Engineer: Which surface does this minibinder cover? Its target is a carboxymuconolactone decarboxylase family protein from Pseudonocardiaceae bacterium YIM PH 21723.

Target sequence: MTSSRFEWNTVQPEIGAAMVALSGAVKKAAADVGIDELLLHLIDIRASQLNGCAFCLDMHTREARKAGATDNHLLAVTTWQESPRFSAQERAVLALAEAVTTLGEGYVSDEVYAQAKAEFADDQVAVLIWRATVINSWNRIVLGSRTRIPASHLKD

Starting binder: NLFRRIYRAFNRIIRVLRRRLREAADDDDVDEFVIIVRMIFRAQLYRRRFYNENSHLDPDFDPDDDDDDEDERDELQDLLGRYM

Here is the predicted structure of the unmutated complex.
């Protein structure tokens, strides 16, 4: 098991605090425009899977479970395209999370955007894209710093 | 001695702020949570700088004995992680 490199929260505390503030603003905006909390967790989980961020995946699967997600629902996220367990809204946010994370051919394509607009209001879609952006930033600083999963989370 | 007293004062401040952070999280008070996070991060940096500049004055002092224990650090990471 590799040791951490640096503490993201204390080496540059103003940057760390600004990142937390940005997360807070997105959390407030999501509540204000009526986005179901589970949808945000699905974005966080899928982005963290794609980026290989163990800390963020551990954290957001735990939060999703507290919000009512079942183990079968969470296990299916990595193969969501082939799974019947996801609603149209859930599929839209998972597609959006993948597009924002990978920025592959087509970047955030008109097709993925249209899928989101079929399920969500314009202000909701904006917040969903902001959430996908924020979790990707967290994945990167956590991976770069090698921030470790809290010890209490490793006690199964 | 004066070195230990100052170092321990940082630790007391950080512990008070951690209790307030938990309360803000429990109340879902996003604005208060963010304010307290900034205070904690600054206090932790200043404590580290103080130690780095002055630890030669007390070579027997072990910050691991005086700092937040594993459970307190673990709780902070859990609370912060909820906002990631």
């Amino acid at each position: 098991m590799t040791s951490s490199r640096f503490e993201w929260n204390t080496v540059q505390p103003e940057i760390g605090a600004a990142m937390v503030a940005l997360s807070g603003a997105v959390k407030k905006a999501a509540a204000d425009v009526g986005i179901d909390e589970l949808l945000l967790h699905l974005i966080d989980i899928r982005a963290s899977q794609l980026n290989g961020c163990a800390f963020c995946l551990d954290m957001h699967t735990r939060e999703a479970r507290k919000a009512g997600a079942t183990d079968n629902h969470l296990l299916a996220v990595t193969t969501w395209q082939e799974s019947p367990r996801f609603s149209a809204q859930e599929r839209a946010v998972l597609a959006l999370a993948e597009a924002v994370t990978t920025l592959g051919e087509g970047y955030v394509s008109d097709e993925v955007y249209a899928q989101a607009k079929a399920e969500f209001a314009d202000d909701q879609v904006a917040v969903l894209i902001w959430r996908a952006t924020v979790i990707n930033s967290w994945n990167r600083i956590v991976l770069g710093s090698r921030t470790r999963i809290p010890a209490s989370h490793l006690k199964d | 001695n004066l070195f230990r007293r100052i170092y321990r004062a940082f630790n007391r401040i950080i512990r008070v702020l951690r209790r307030r952070l938990r309360e803000a999280a429990d109340d879902d008070d996003v604005d208060e949570f963010v304010i307290i996070v900034r205070m904690i991060f600054r206090a932790q940096l200043y404590r580290r700088r103080f130690y780095n500049e002055n630890s030669h004055l007390d070579p027997d002092f072990d910050p691991d004995d005086d700092d937040d224990d594993e459970d307190e650090r673990d709780e902070l990471q859990d609370l912060l992680g909820r906002y990631m």

Analyst: One binder helix lies along the target's N-terminal helices, while another reaches an adjoining patch of aromatic and polar residues. Every structure and binding effect here, however believable, is computed rather than measured.

Engineer: The first step swaps V34->Y and F41->Q. Binder V34 touches target V20 and A21, and F41 covers target W8, N9, P13, G16 and A17.

Analyst: Predicted binding is greatly reduced. Y34 meets target A17, while Q41 touches target T10 and hydrogen-bonds to the N9 backbone. An amide probably cannot replace the ring's broad coverage, though either swap may contribute.

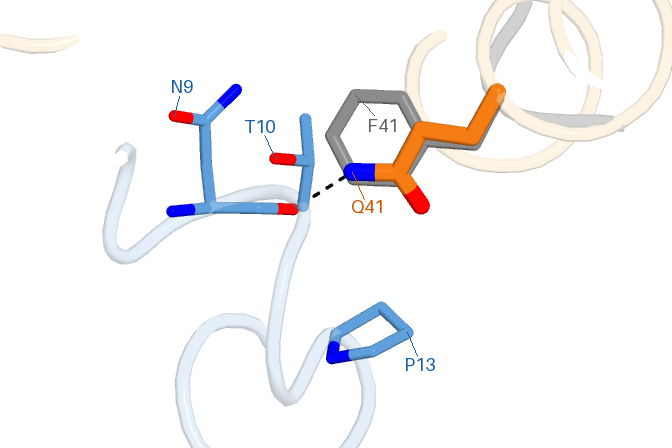
F41->Q near target N9, T10 and P13 (blue), with the old side chain (gray) overlaid on the pose of the new (orange). Dashes in these pictures mark polar contacts in a single prediction; a bond that most other predictions lack is treated as absent in the text.

Engineer: What about V37->I with Y83->K? Both old residues touch target V20. Y83 also lies against target G24 and K27, and its backbone bonds to S23.

Analyst: The pair underperforms in silico. I37 only grazes target V20, and K83 sits near target K27, suggesting charge repulsion on top of lost packing.

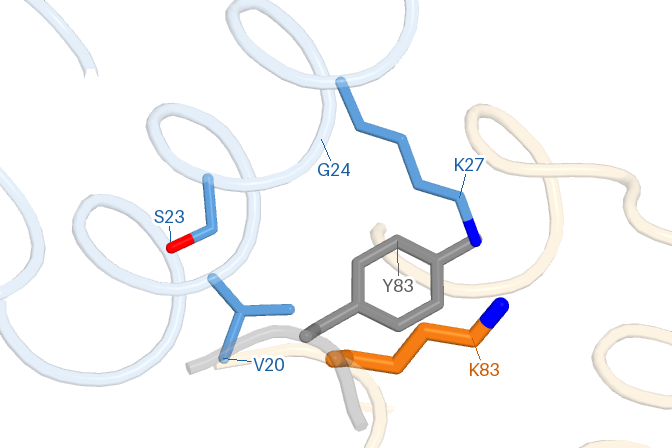
Y83->K beside target V20, S23, G24 and K27.

Engineer: And Y83->F with G81->S, where the glycine skims target F55, M59 and H60?

Analyst: Binding is less likely, by the model. S81 meets target M59 and E63, but F83 retains only target K27. The tyrosine hydroxyl may help seat the ring.

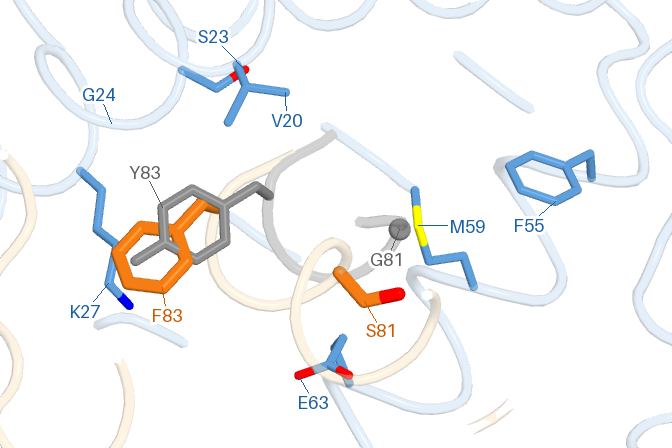
Y83->F and G81->S among target V20, G24, K27, M59 and E63.

Engineer: Take V30->A, D74->H and L80->I. V30 rests on target G24, K27 and K28, and L80 on target W8. D74 touches target P150 and hydrogen-bonds to A151 and S152.

Analyst: These are predicted to diminish binding. A30 has no stable partner, H74 holds target S152 without the backbone bonds, and I80 keeps target W8. The losses at binder positions 30 and 74 could both matter.

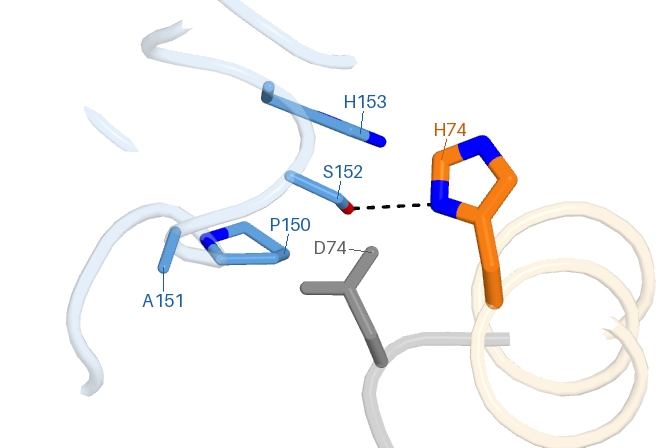
D74->H near target P150, A151, S152 and H153.

Engineer: How do D78->W and M84->K fare? D78 hydrogen-bonds to target H153. M84 nestles among target W8, F55, W138 and V142, its backbone bonding to H60 and R131.

Analyst: Predicted binding is essentially unchanged, so the start remains the incumbent. W78 spreads across a target patch including F55, M59 and P150, and K84 keeps most of methionine's partners. Binder R38 and R42 lose their salt bridges to target E14, perhaps offsetting the added packing.

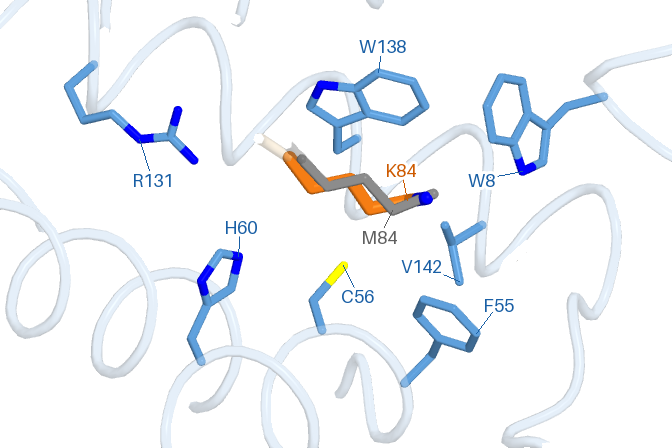
M84->K among target W8, F55, H60, R131, W138 and V142.

Engineer: Suppose that methionine is swapped M84->R, along with V37->L against target V20.

Analyst: That design is far less likely to bind, by the model. L37 still meets V20, while R84 gains target M59 but loses V142 and H60. Since the lysine variant is tolerated, charge alone seems a poor explanation; shape at either position may matter.

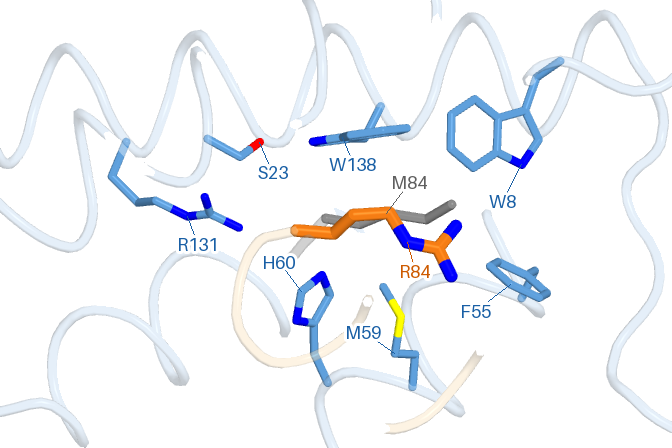
M84->R among target W8, F55, M59, R131 and W138.

Engineer: Consider D31->Y, R38->M and Y83->I. D31 forms a salt bridge with target K28, R38 pairs with target E14 and touches A17, and Y83 spans target V20, G24 and K27.

Analyst: Predicted binding is reduced. Y31 finds no lasting contact, M38 rests on target E14 and A17, and I83 touches only target S23. Removing salt bridges and a ring together probably costs more than the new packing returns.

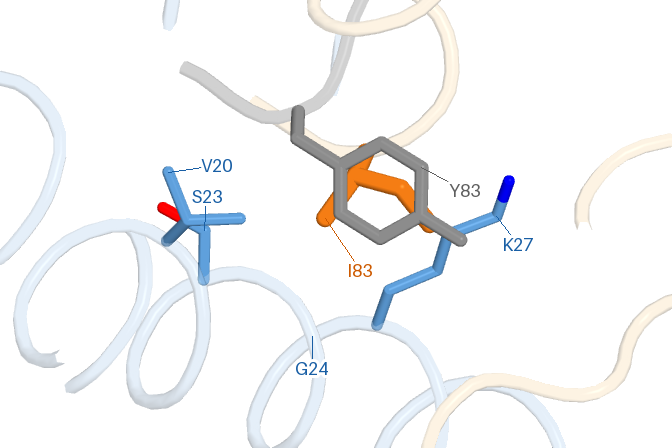
Y83->I beside target V20, S23, G24 and K27.

Engineer: What of D74->W and D78->E, whose aspartates hydrogen-bond along target A151 to H153?

Analyst: They underperform in silico. W74 leans on target S152 and H153 without hydrogen bonds. E78 keeps the H153 bond and pairs with target K66, but approaches the like-charged target E63. Lost bonds or repulsion could be responsible.

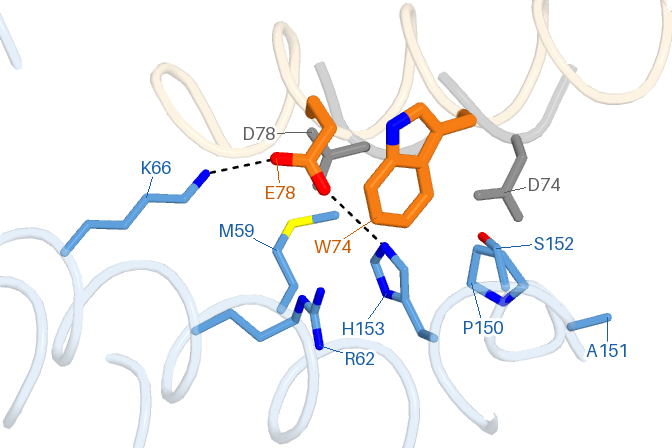
D74->W and D78->E near target K66, A151, S152 and H153.

Engineer: This step combines F41->Q with L45->T. Both old side chains touch target P13.

Analyst: The combination is predicted to diminish binding. Q41 meets P13 and bonds to the target N9 backbone, while T45 scarcely reaches P13. Thinner hydrophobic coverage is a likely cause.

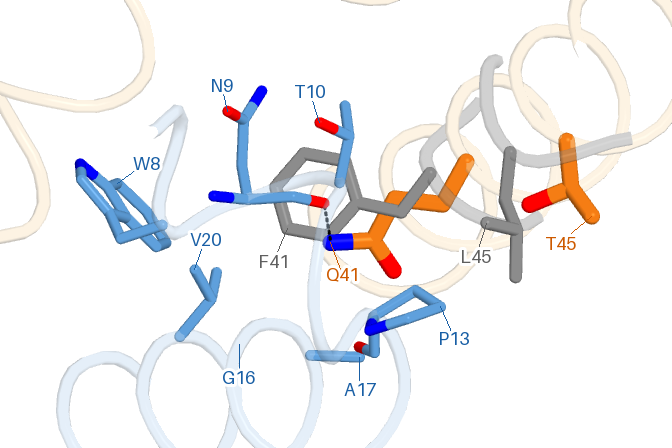
F41->Q and L45->T near target W8, N9, P13 and A17.

Engineer: And D78->F with G81->F? The aspartate bonds to target H153, and the glycine brushes target F55, M59 and H60.

Analyst: By the model, this version is less likely to bind. Both rings reach target M59, with F78 also on H153 and F81 on F55. Binder D31 loses target K28 and binder Q44 its bond to target N9, so the bulk may shift the binder.

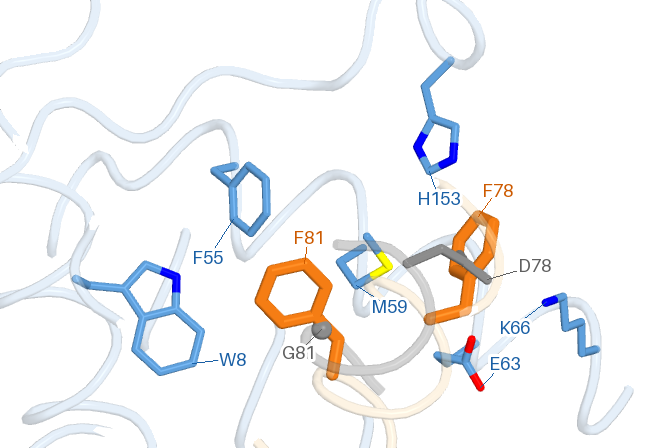
G81->F and D78->F near target F55, M59 and H153.

Engineer: What happens with V30->W and Y83->D, where both originals lie against target G24 and K27?

Analyst: Predicted binding is sharply reduced. W30 sits over target V20, A21 and G24, and D83 forms a salt bridge with target K27. That apparently cannot make up for the missing tyrosine and the salt bridges lost by binder D28 and D31.

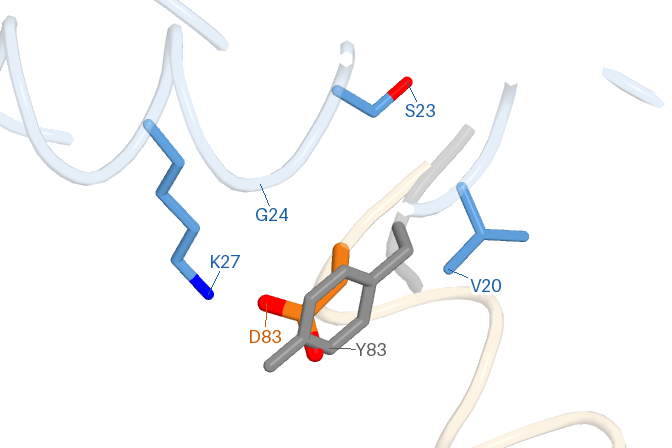
Y83->D beside target V20, S23, G24 and K27.

Engineer: Now take V37->E, R48->Q and Y83->V. V37 and Y83 share target V20, while R48 pairs with target E7 and bonds to T10.

Analyst: The set underperforms badly in silico. E37 stays on V20, Q48 loses steady contact, and V83 touches only target S23. A charge against valine is probably costly, though the other losses cannot be separated from it.

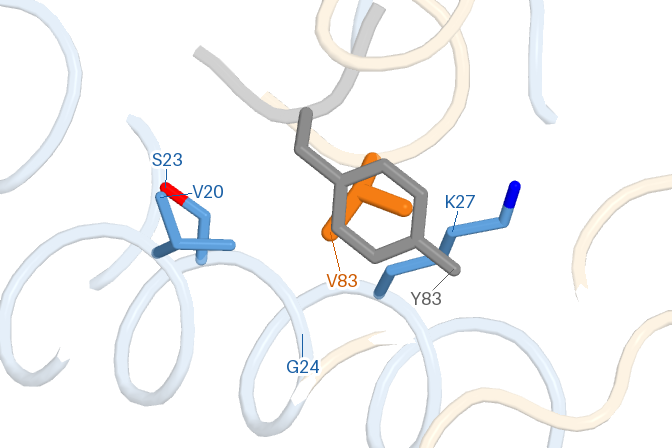
Y83->V beside target V20, S23, G24 and K27.

Engineer: How about F41->Y and Y83->P, changing the rings over target G16 and G24?

Analyst: Binding is much less likely, by the model. The binder cannot be placed reliably, so no contacts explain this. Proline might distort its helix, and the added hydroxyl might fit poorly.

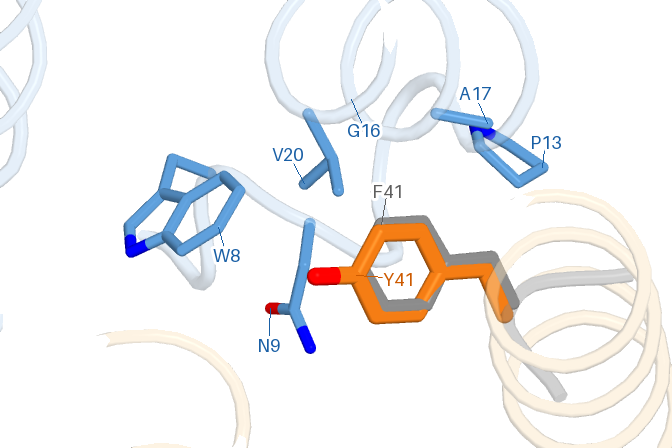
F41->Y, tentatively placed, near target W8, N9, P13, G16 and A17.

Engineer: And L45->N with Q77->L? L45 touches target P13, while Q77 grazes target F55, M59, T147 and P150.

Analyst: This pair outperforms the start in silico and becomes the incumbent. N45 keeps P13 and hydrogen-bonds to the target T10 backbone, while L77 settles against target F55 and P150. An amide plausibly suits the backbone and leucine the nonpolar rings, but neither swap can take sole credit.

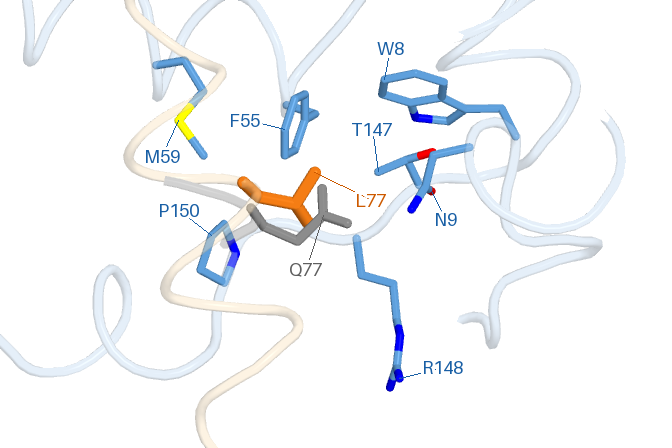
Q77->L near target F55, M59, T147 and P150.

Engineer: On that incumbent come V30->L, R73->Q and R82->H. V30 touches target G24, K27 and K28. R73 pairs with target E7 and bonds to the backbone of target R148, near its positive charge. R82 hardly reaches target E63.

Analyst: Together they are predicted to boost binding, and all carry forward. L30 covers target G24 and K28, Q73 touches target E7 and bonds to N9, and the H82 backbone bonds to target K27. Relieved repulsion and new hydrogen bonds may outweigh the salt bridges lost at binder positions 28, 31 and 73.

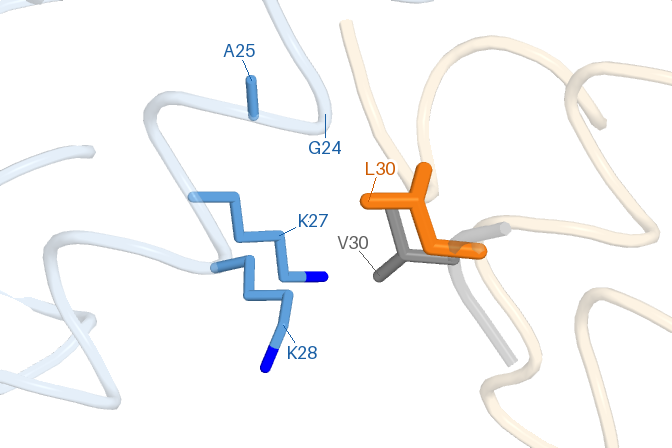
V30->L beside target G24, A25, K27 and K28.

Engineer: From there, what of F41->Q with L77->Y? F41 now reaches target V20 as well as its original patch, and L77 touches target F55 and T147.

Analyst: Predicted binding is greatly reduced. Y77 packs widely and hydrogen-bonds to target D58 and the M59 backbone, but Q41 covers only target N9, T10 and P13. Losing phenylalanine is the likely cost, as every step with this swap underperforms.

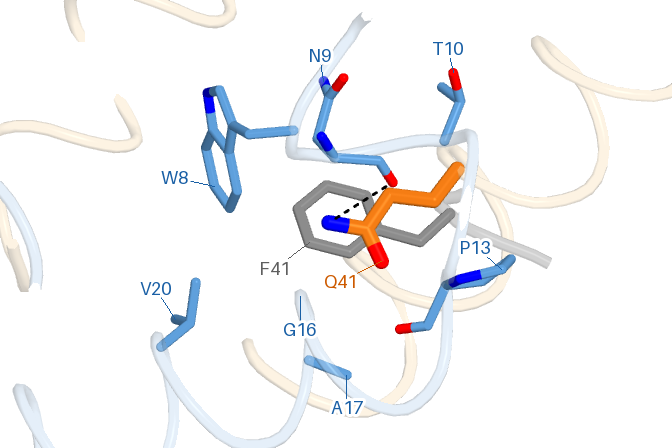
F41->Q near target W8, N9, T10, P13, G16, A17 and V20.

Engineer: Which design is best overall?

Analyst: The incumbent carrying V30->L, L45->N, R73->Q, Q77->L and R82->H, with a confidently modelled interface and predicted binding much improved over the start.

Final binder: NLFRRIYRAFNRIIRVLRRRLREAADDDDLDEFVIIVRMIFRAQNYRRRFYNENSHLDPDFDPDDDDDDEDEQDELLDLLGHYM

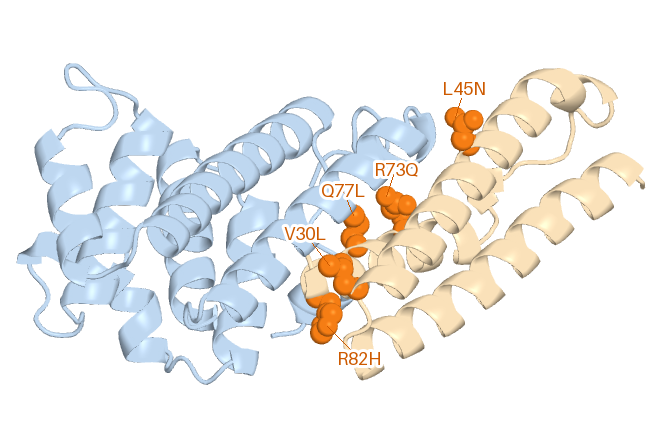
The final complex, with the target pale blue, the binder pale orange and the changed side chains as orange spheres.

Engineer: So what does this target want from a binder?

Analyst: The predictions favor binder F41 and Y83 over target G16 and G24, where glycines presumably leave room for rings, with binder F33, V34, V37 and L80 covering the nonpolar surface around target V20. They favor leucine at binder position 30 by target K28 and at 77 by target F55, with binder M84 reaching target W138. Around this core they favor hydrogen bonds from binder Q44, N45 and Q73 to target N9 and T10, and from binder D74 and D78 to target A151 and H153, plus binder R42 opposite target E14.

They disfavor replacing either key ring, putting charge against target V20, and trading hydrogen bonds for bulk alone. Because every step combines swaps, each preference for a single position remains an inference.